# Reading a Binding Site on a MarR Family Regulator, One Substitution at a Time

What is the target? It is a MarR family transcriptional regulator from the archaeon *Natronomonas*, or perhaps one domain of it. MarR proteins are regulators that typically bind DNA through a winged helix fold.

The target's sequence: MSRDDDPVELGVQLLARLEHEELSLAELIDRIETITTHPETTRAILEEAETRGHITRDGDTVKPTAGRFLSFESEVVSREGDFDCQRCGASISTGYFMKLQAGEHGPFGSSCIRKVTGRE

The binder is a 72-residue minibinder, and this is the design that serves as the first baseline.

The starting binder's sequence: MRLNLEGLTLEEVYRLHEAFYLFVQREIRELKRRHRGIDDEEELEEILDRFKEEAREIRVQFYQREYELERQ

Predicted complex (target, then binder):
């Protein structure tokens, strides 16, 4: 837990890199839940991301604001191993990790890291 | 499943959300315990996936109601 840095900061940094023009609240919660399902922590991520200007909320709709998108060439690293994808739980042999300032976030399968970031 | 959270204060909604979180954690542990030591890992994974998706749909309703009350 403490070795993986502050989950609130990790979540805020994840939300700062999203490429979606718009997300439903359900989709936003899906991305945060790659880090935590704890209610108080989730609320802290949402509140801080909004305070820092990374997201704007309007009812059931969330819009990530302008920011620097994650570079898959320099800010994603792949590793070979035996992993479970942190979004969908599937077994994967290649794990993709986002290199966020607060720490690495992953592993993900290739389709899930694209979905989480909004790249496809 | 559709929650009815009308009439509750924000603090009461937070407490119910926390109670639901704890219930989900407990239920996941119980499902894993029931399937321990049997060759049914694929079945367990499917059961857990369905339960987690159902729980997620409920968590979204909690967050939506909390958002509404936080703006009042």
């Amino acid at each position: 837990m403490s070795r993986d840095d502050d989950p609130v900061e990790l979540g805020v940094q994840l939300l700062a890199r999203l490429e979606h023009e718009e997300l439903s609240l359900a989709e936003l919660i899906d991305r945060i839940e790659t880090i935590t399902t704890h209610p108080e922590t989730t609320r802290a991520i949402l509140e801080e991301a909004e305070t820092r200007g990374h997201i704007t909320r309007d009812g059931d709709t969330v819009k990530p604001t302008a920011g620097r998108f994650l570079s898959f060439e320099s800010e994603v690293v792949s590793r070979e191993g035996d992993f479970d994808c942190q979004r969908c739980g599937a077994s994967i042999s290649t794990g993709y990790f986002m290199k966020l300032q607060a720490g690495e976030h992953g592993p993900f399968g290739s389709s899930c890291i694209r979905k989480v970031t909004g790249r496809e | 499943m559709r929650l009815n959270l009308e009439g509750l204060t924000l603090e009461e909604v937070y407490r119910l959300h926390e109670a639901f979180y704890l219930f989900v954690q407990r239920e996941i542990r119980e499902l894993k315990r029931r399937h321990r030591g049997i060759d049914d890992e694929e079945e367990l994974e499917e059961i857990l996936d369905r339960f987690k998706e159902e729980a997620r749909e409920i968590r979204v309703q909690f967050y939506q109601r909390e958002y509404e009350l936080e703006r009042q």

No one has tested binding in a laboratory here: the structures and the effects of every change are a structure prediction model's output.

What does the site look like? One target helix offers a greasy patch, L25, A26 and I29, followed by the acids D30 and E33. A loop with T37 and H38 leads to P39, then to a helix carrying T42 and R43. Beyond lie R57 on a strand and G59 and D60 in a loop.

How does the binder meet it? Two of its helices do the work. From helix 1, Y14 sits on target R43, H17 on P39, and Y21 on T37, H38 and P39, while E18 hydrogen-bonds to H38. From helix 2, R59 pairs with E33, V60 covers A26, Y63 lies over I29, P39 and T42, and E66 pairs with R43. Further along, Q64 reaches D60 and Y67 rests on R57 and G59.

Each round makes two substitutions in the current baseline. What should each do?

## E to D at position 18, Q to N at position 64

What happens if two polar side chains each become one carbon shorter? In the baseline, E18 hydrogen-bonds to target H38, and Q64 hydrogen-bonds to target D60.

The pair is predicted to improve binding, and it becomes the new baseline. D18 now only grazes P39 and R43, but N64 hydrogen-bonds to both R57 and D60. Nearby, R56 gains contact with I29 and D30, and V60 with L25, while E70 loses its salt bridge with R57. The extra polar contact at 64 may help, though the two substitutions are not separated.

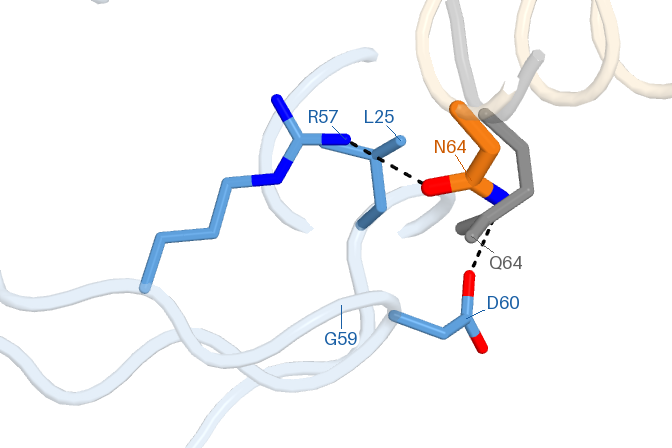
Q to N at position 64, with the old side chain in gray, the new one in orange and target residues L25, R57, G59 and D60 in blue. In every panel, a dashed line is a polar contact in that particular model; the text counts only contacts that most of the models share.

## Y to R at position 14, Y to W at position 21

Can a positive charge replace one tyrosine while a larger aromatic replaces another? Y14 lies against target R43; Y21 covers T37, H38 and P39.

Computed binding goes down, so the baseline stays. W21 keeps all three neighbors and adds hydrogen bonds to T37, one of them to its backbone. R14 still touches R43, but now sets like charge beside it, which is a plausible cost. D18 gains a salt bridge with R43, and Y63 loses P39.

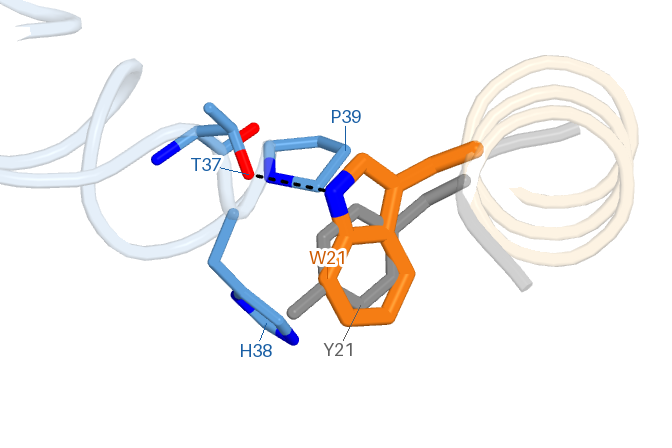
Y to W at position 21, beside target residues T37, H38 and P39.

## E to N at position 66, E to S at position 70

How much do two acids on helix 2 matter? E66 forms a salt bridge with target R43, and E70 makes only slight contact with the same residue.

The pair is predicted to bind much worse, and the baseline is kept. N66 hardly reaches R43, and S70 has no lasting contact with the target. Asparagine is both shorter than glutamate and uncharged, so losing the partner of R43 is the likelier harm, although the round changes both positions.

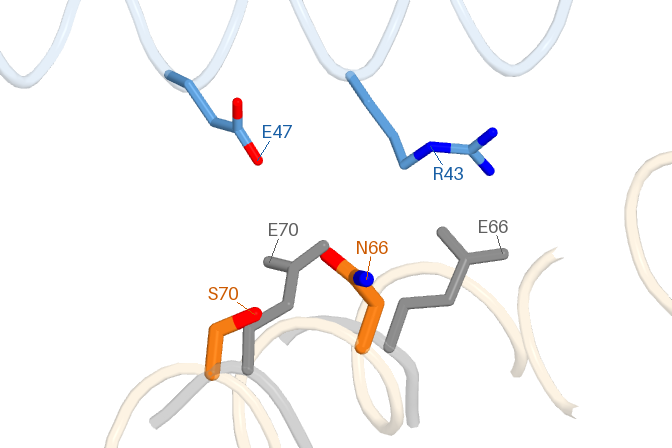
E to N at position 66 and E to S at position 70, near target residues R43 and E47.

## Y to W at position 21, R to G at position 56

The tryptophan returns, now with a different partner. What does glycine do at 56, where R56 lies along target I29, D30 and E33 and forms a salt bridge with D30?

The complex is predicted to be strongly destabilized, and the baseline holds. W21 again keeps T37, H38 and P39 and hydrogen-bonds to T37. G56 touches nothing steadily, and the whole binder settles differently. Glycine has no side chain to offer the acids, which probably accounts for much of the loss.

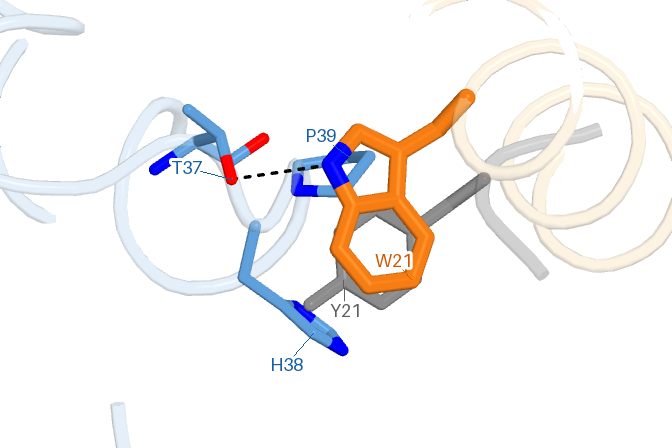
Y to W at position 21, with target residues T37, H38 and P39.

## R to G at position 56, Y to V at position 67

What if the glycine at 56 is joined by a smaller residue at 67? R56 has the contacts just described; Y67 rests on target R57 and G59 and hydrogen-bonds to the backbone of R57.

This is expected to hurt badly, and the baseline is unchanged. G56 only brushes A26, and V67 only brushes R43. The binder shifts, bringing L44 onto A90 and both E45 and L48 onto C88, while E66 loses its salt bridge with R43. The new contacts seem not to repay the lost charge and aromatic surface.

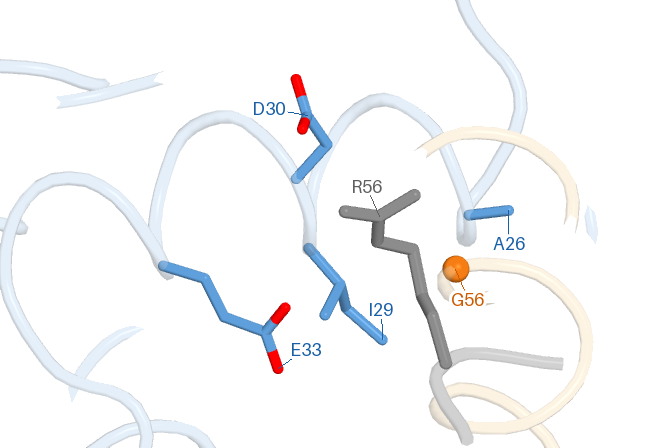
R to G at position 56, among target residues A26, I29, D30 and E33.

## R to N at position 56, E to G at position 66

Could a small polar residue do the arginine's job at 56? R56 packs along I29, D30 and E33 with a salt bridge to D30, while E66 is paired with target R43.

Predicted binding falls sharply; the baseline remains. N56 does hydrogen-bond to D30, but it leaves I29 and E33, and G66 has no steady partner. The pose moves: Y14 trades R43 for P39, Y21 loses H38 and P39, and K32 finds D84 and the backbone of G89. Short, neutral replacements at two charged positions are a reasonable suspect.

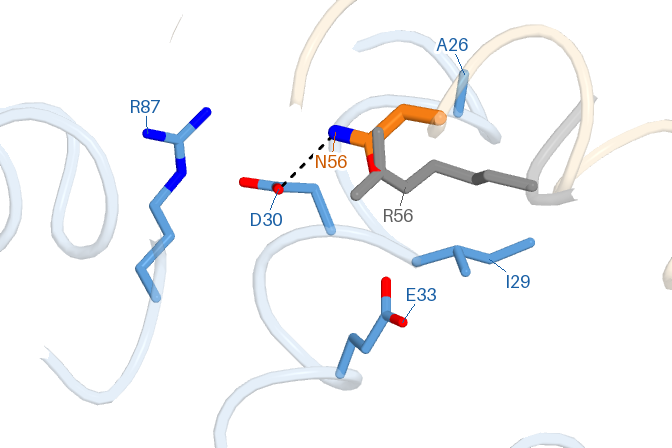
R to N at position 56, with target residues A26, I29, D30, E33 and R87.

## Y to N at position 63, N to W at position 64

What if the aromatic residue moves over by one position? Y63 packs on target I29, P39, T42 and R43 and hydrogen-bonds to T42. N64 hydrogen-bonds to R57 and D60.

The exchange is predicted to impair binding severely, leaving the baseline in place. N63 keeps only I29. W64 lies on L25 and D60 without the hydrogen bonds, and R56 and V60 lose some of their packing. New salt bridges, D18 to R43 and R71 to E50, do not rescue it. Asparagine is probably too small and polar to cover what the tyrosine covered.

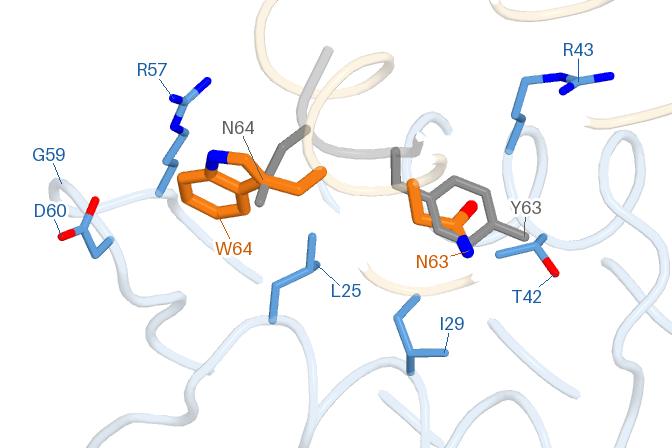
Y to N at position 63 and N to W at position 64, near target residues L25, I29, T42, R43, R57, G59 and D60.

## Y to R at position 14, R to L at position 56

Will a greasy side chain serve at 56, given that target I29 is close by? R56 also touches D30 and E33, and Y14 sits on R43.

Computed binding goes down a long way, and the baseline survives. L56 holds on to I29 but loses D30, E33 and the salt bridge. R14 again places positive charge near R43, D18 gains a salt bridge with R43, and Y63 drops P39. Leucine can satisfy the oily neighbor but not the acids, a likely part of the problem.

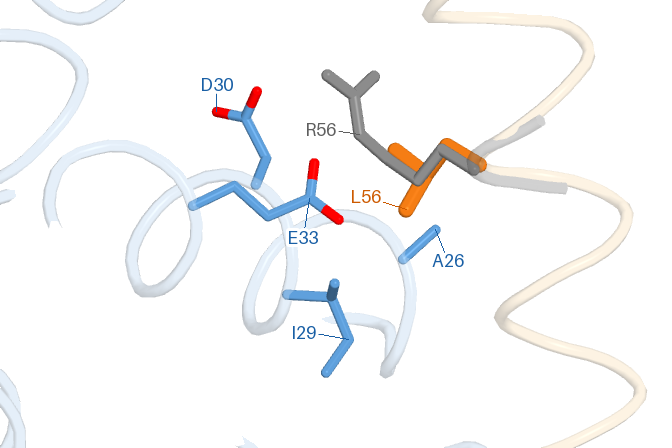
R to L at position 56, with target residues A26, I29, D30 and E33.

## Y to F at position 21, Y to L at position 67

Which matters more in a tyrosine, its ring or its hydroxyl? Here Y21, over T37, H38 and P39, keeps the ring and loses the hydroxyl. Y67, which packs on target R57 and G59 and hydrogen-bonds to the backbone of R57, loses both.

The pair is predicted to bind far worse, so the baseline is not replaced. F21 touches the same three residues as before. L67 keeps only R57, and R71 now brings like charge close to it. The contacts point toward 67, where leucine has neither ring nor polar group.

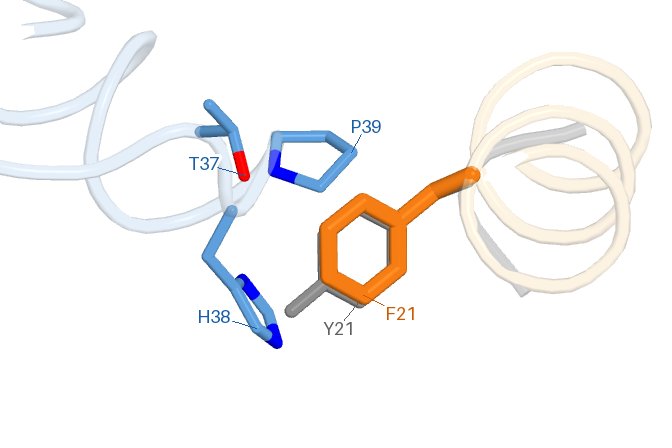
Y to F at position 21, beside target residues T37, H38 and P39.

## Y to D at position 14, N to G at position 64

If positive charge at 14 sits awkwardly near target R43, does negative charge do better? Y14 packs on R43, and N64 hydrogen-bonds to R57 and D60.

The complex is predicted to be much less stable, and the baseline stands. D14 does form a salt bridge with R43, as does D18, which also sits near the like-charged E40. But G64 merely skims L25 and R57, R56 loses I29 and D30, and Y67 loses its hydrogen bond to the backbone of R57. Removing the polar side chain at 64 may outweigh the gain in charge pairing.

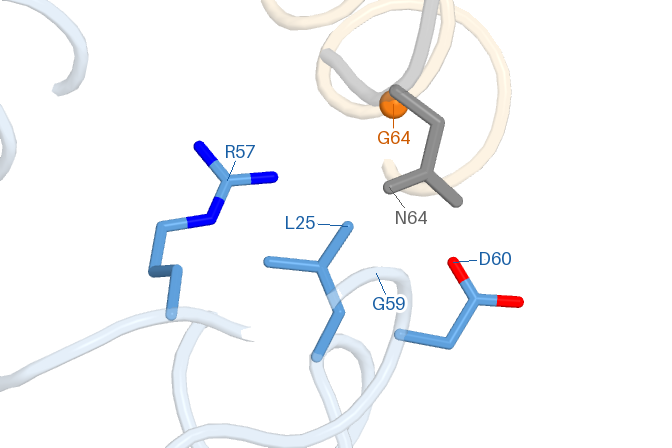
N to G at position 64, with target residues L25, R57, G59 and D60.

## Q to M at position 25, E to Q at position 66

Is it enough to keep the shape at 66 and remove only the charge? E66 pairs with target R43; Q25 lightly touches T37.

This round is expected to hurt, and the baseline carries on. M25 has no steady contact, and Q66 just grazes R43. Elsewhere R56 loses I29, Y63 loses P39 and N64 loses its hydrogen bond to D60. The missing charge opposite R43 may contribute, but so may these knock-on losses.

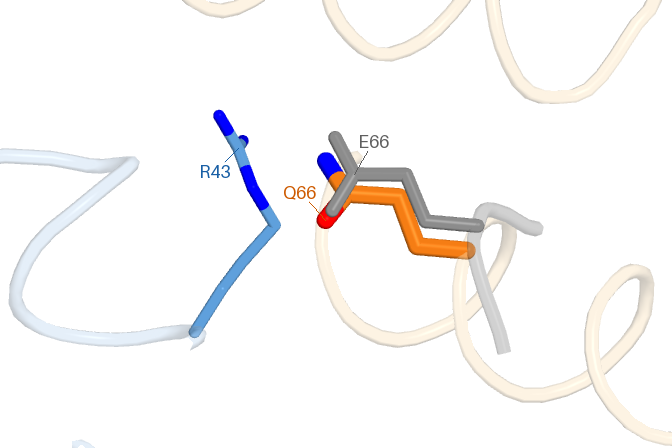
E to Q at position 66, next to target residue R43.

## R to F at position 56, E to Q at position 66

Glutamine appears at 66 again, this time beside an aromatic at 56. Can phenylalanine stand in for R56, with its packing on I29, D30 and E33 and its salt bridge to D30?

Predicted binding is about level, so the baseline is retained. F56 packs on A26, I29, D30 and E33, and Q66 now packs on R43. D18 gains a salt bridge with R43, while Y63 and N64 pick up L25. The broad ring may make up for the lost charge by covering the same ground.

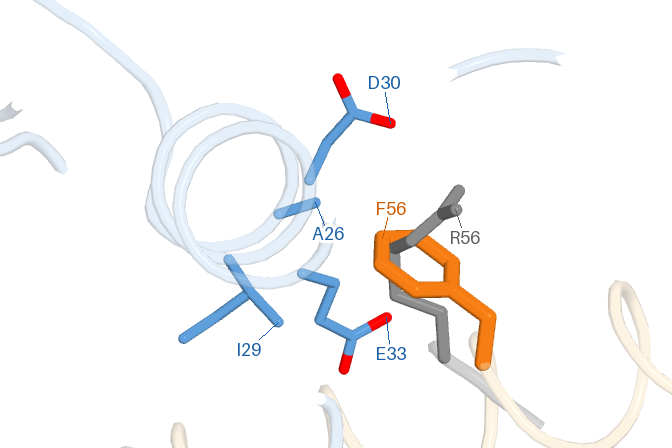
R to F at position 56, among target residues A26, I29, D30 and E33.

## E to L at position 45, V to A at position 60

What can be made of a residue that has no steady target contact? That is E45. V60, by contrast, packs on target L25, A26 and I29 and is trimmed here.

The pair is predicted to bind better, and it becomes the new baseline. L45 packs on G89 and A90, a nonpolar side chain on a small, nonpolar surface. A60 gives up I29 but keeps L25 and A26. R59 gains a hydrogen bond to the backbone of T37, and Y67 swaps its bond to the backbone of R57 for one to E50. N64 loses R57, and R56 comes near the like-charged R87. The new greasy contact at 45 is a plausible source of the gain, though not an isolated one.

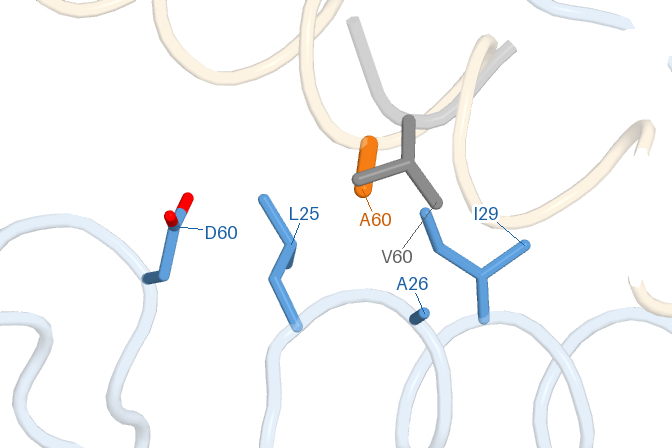
V to A at position 60, with target residues L25, A26, I29 and D60.

## L to M at position 45, R to F at position 71

Does the new contact at 45 tolerate a more flexible greasy side chain? L45 packs on G89 and A90, and R71 forms a salt bridge with target E50.

Computed binding drops, and the baseline keeps its place. M45 stays on G89 but loses A90. F71 finds no steady partner, E70 drifts near the like-charged E47, and Y63 loses its hydrogen bond to T42. An uncharged ring cannot pair with E50, which may explain part of the drop.

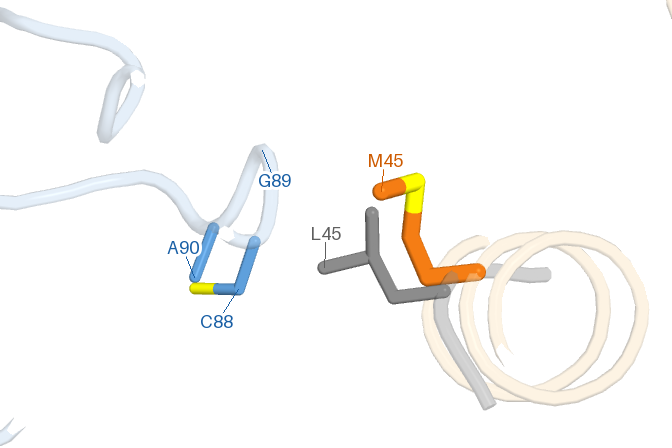
L to M at position 45, near target residues C88, G89 and A90.

## D to F at position 18, E to K at position 70

What do two lightly engaged positions gain from bold changes? D18 barely meets target P39 and R43, and E70 barely meets R43.

There is next to no predicted change, so the baseline is kept. F18 now packs on H38 and P39, K70 forms a salt bridge with E47, and N64 regains a hydrogen bond to R57. These look like gains, yet the contacts do not explain why they bring no overall benefit.

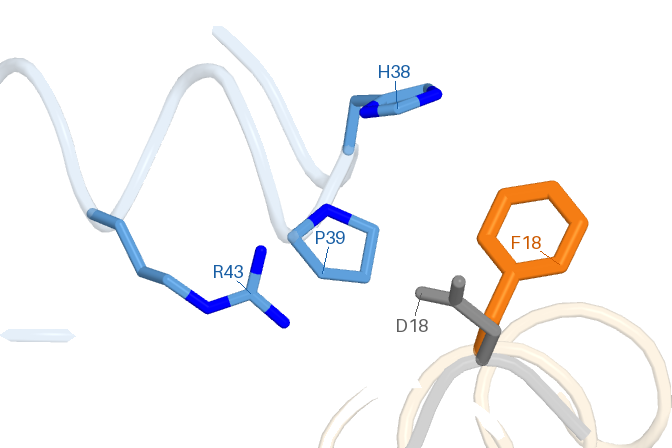
D to F at position 18, with target residues H38, P39 and R43.

## Y to W at position 63, Y to L at position 67

Is any aromatic good enough at 63? Y63 packs on I29, P39, T42 and R43 with a hydrogen bond to T42. Y67, altered alongside it, packs on target E50 and R57 and hydrogen-bonds to E50.

The pair is predicted to impair binding greatly, and the baseline stays put. W63 reaches I29, T42 and L46 but loses P39, R43 and the hydrogen bond. L67 keeps only R57. E66 no longer packs on R43, and E70 sits near E47. Leucine's lack of a polar group to meet E50 is one likely cost; tryptophan's share is unclear.

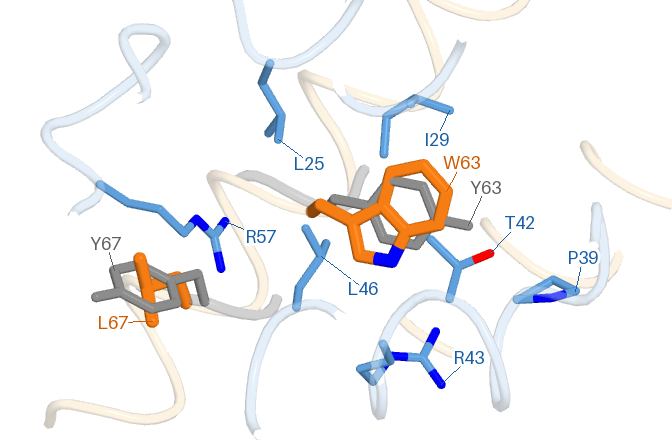
Y to W at position 63 and Y to L at position 67, near target residues L25, I29, P39, T42, R43, L46 and R57.

## D to E at position 18, Y to F at position 63

Does Y63 need its hydroxyl, the group that lets it hydrogen-bond to target T42? Phenylalanine tests that, while D18, with its slight contacts to P39 and R43, grows longer.

Predicted binding is essentially unchanged, and the baseline remains. F63 still packs on I29, P39, T42 and R43 and adds L46. E18 packs on P39, R56 moves away from R87, and E66 loses its packing on R43. The ring's packing seems to matter more than the hydrogen bond.

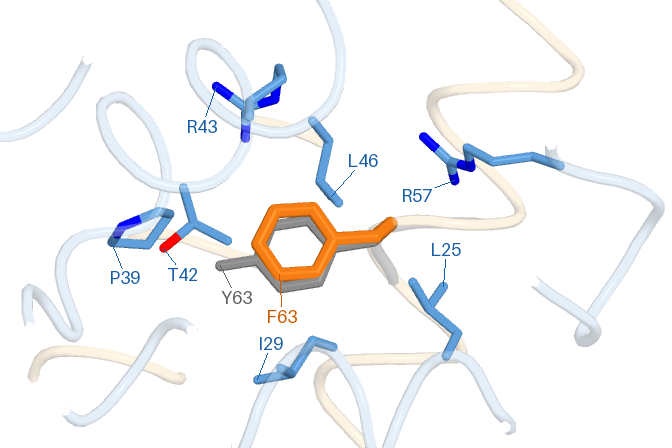
Y to F at position 63, with target residues L25, I29, P39, T42, R43, L46 and R57.

## L to H at position 45, A to M at position 60

What if 45 turns polar while 60 grows large? L45 packs on G89 and A90, and A60 sits snugly on L25 and A26.

The pair is predicted to destabilize the complex, so the baseline is not displaced. H45 has no steady contact. M60 reaches L25, A26 and I29, but the binder shifts and R56 loses I29, D30 and its salt bridge with D30. D18 gains a salt bridge with R43, R59 packs on T37, and Y67 on L25. A bulkier residue at 60 may push the helix away, and histidine suits the nonpolar spot at 45 less well.

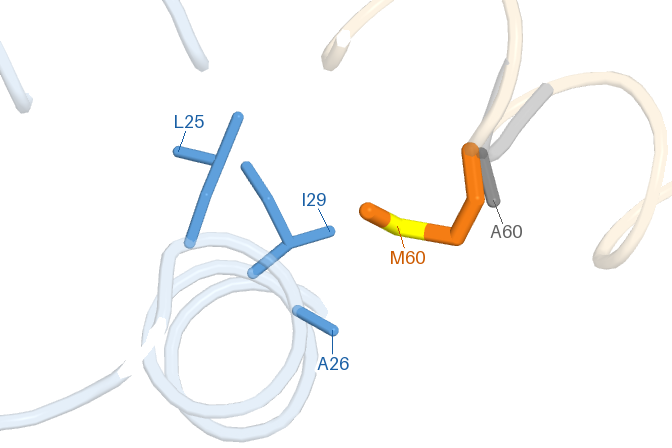
A to M at position 60, the old binder laid onto the new pose, with target residues L25, A26 and I29.

## D to V at position 18, Y to Q at position 21

How much does Y21 really contribute with its packing on T37, H38 and P39? Glutamine removes the ring, and valine removes the charge of D18, which touches P39 and R43 only lightly.

Computed binding hardly moves, and the baseline is left as it is. Q21 keeps P39 alone, and V18 still brushes it. The lost packing would suggest a penalty, and the contacts do not show why none appears.

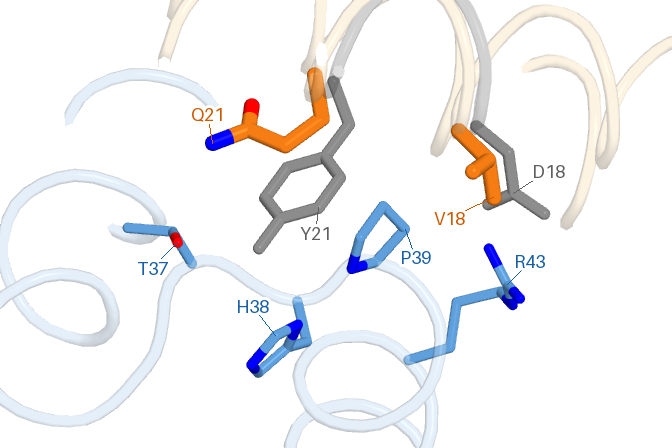
Y to Q at position 21 and D to V at position 18, near target residues T37, H38, P39 and R43.

## Where the baseline ends up

Which design is best overall? It is the one carrying D18, L45, A60 and N64, and it is predicted to bind far better than the start.

The best design's sequence: MRLNLEGLTLEEVYRLHDAFYLFVQREIRELKRRHRGIDDEEELLEILDRFKEEAREIRAQFYNREYELERQ

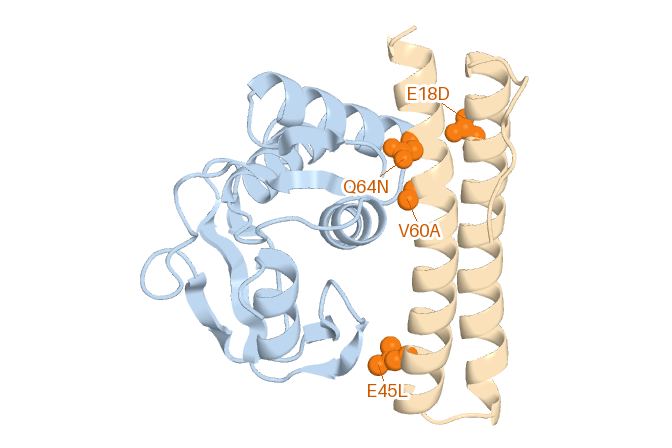
The whole final complex, target in pale blue and binder in pale orange, with the side chains that differ from the start as orange spheres.

## What this target wants from a binder

Which positions carry the interface? Helix 2 carries most of it. Position 56 faces I29, D30 and E33, and the predictions favor a long, positive arginine. Phenylalanine holds even in its one trial, but glycine, asparagine and leucine all come with large losses. Position 63 wants an aromatic that spans I29 to R43: tyrosine or phenylalanine serves, while asparagine and tryptophan appear only in poor pairs. Position 67 favors tyrosine over leucine or valine.

What about charge and polarity? Near R43, glutamate at 66 is the safest choice. Glutamine gives mixed results, and the smaller asparagine and glycine fare badly. Arginine at 71 suits E50. At 64, asparagine fits beside D60 better than glycine or tryptophan does.

Where does size matter? Position 45 favors leucine against G89 and A90, and 60 favors a small alanine against L25 and A26. On helix 1, positions 18 and 21 are forgiving, while both charged replacements for Y14 sit in losing pairs.

What should be avoided? Cutting short the side chains at 56 and 66, trading the aromatics at 63 and 67 for small or aliphatic residues, and crowding position 60. Since every round changes two residues, these remain leanings of the predictions, not proofs about single positions.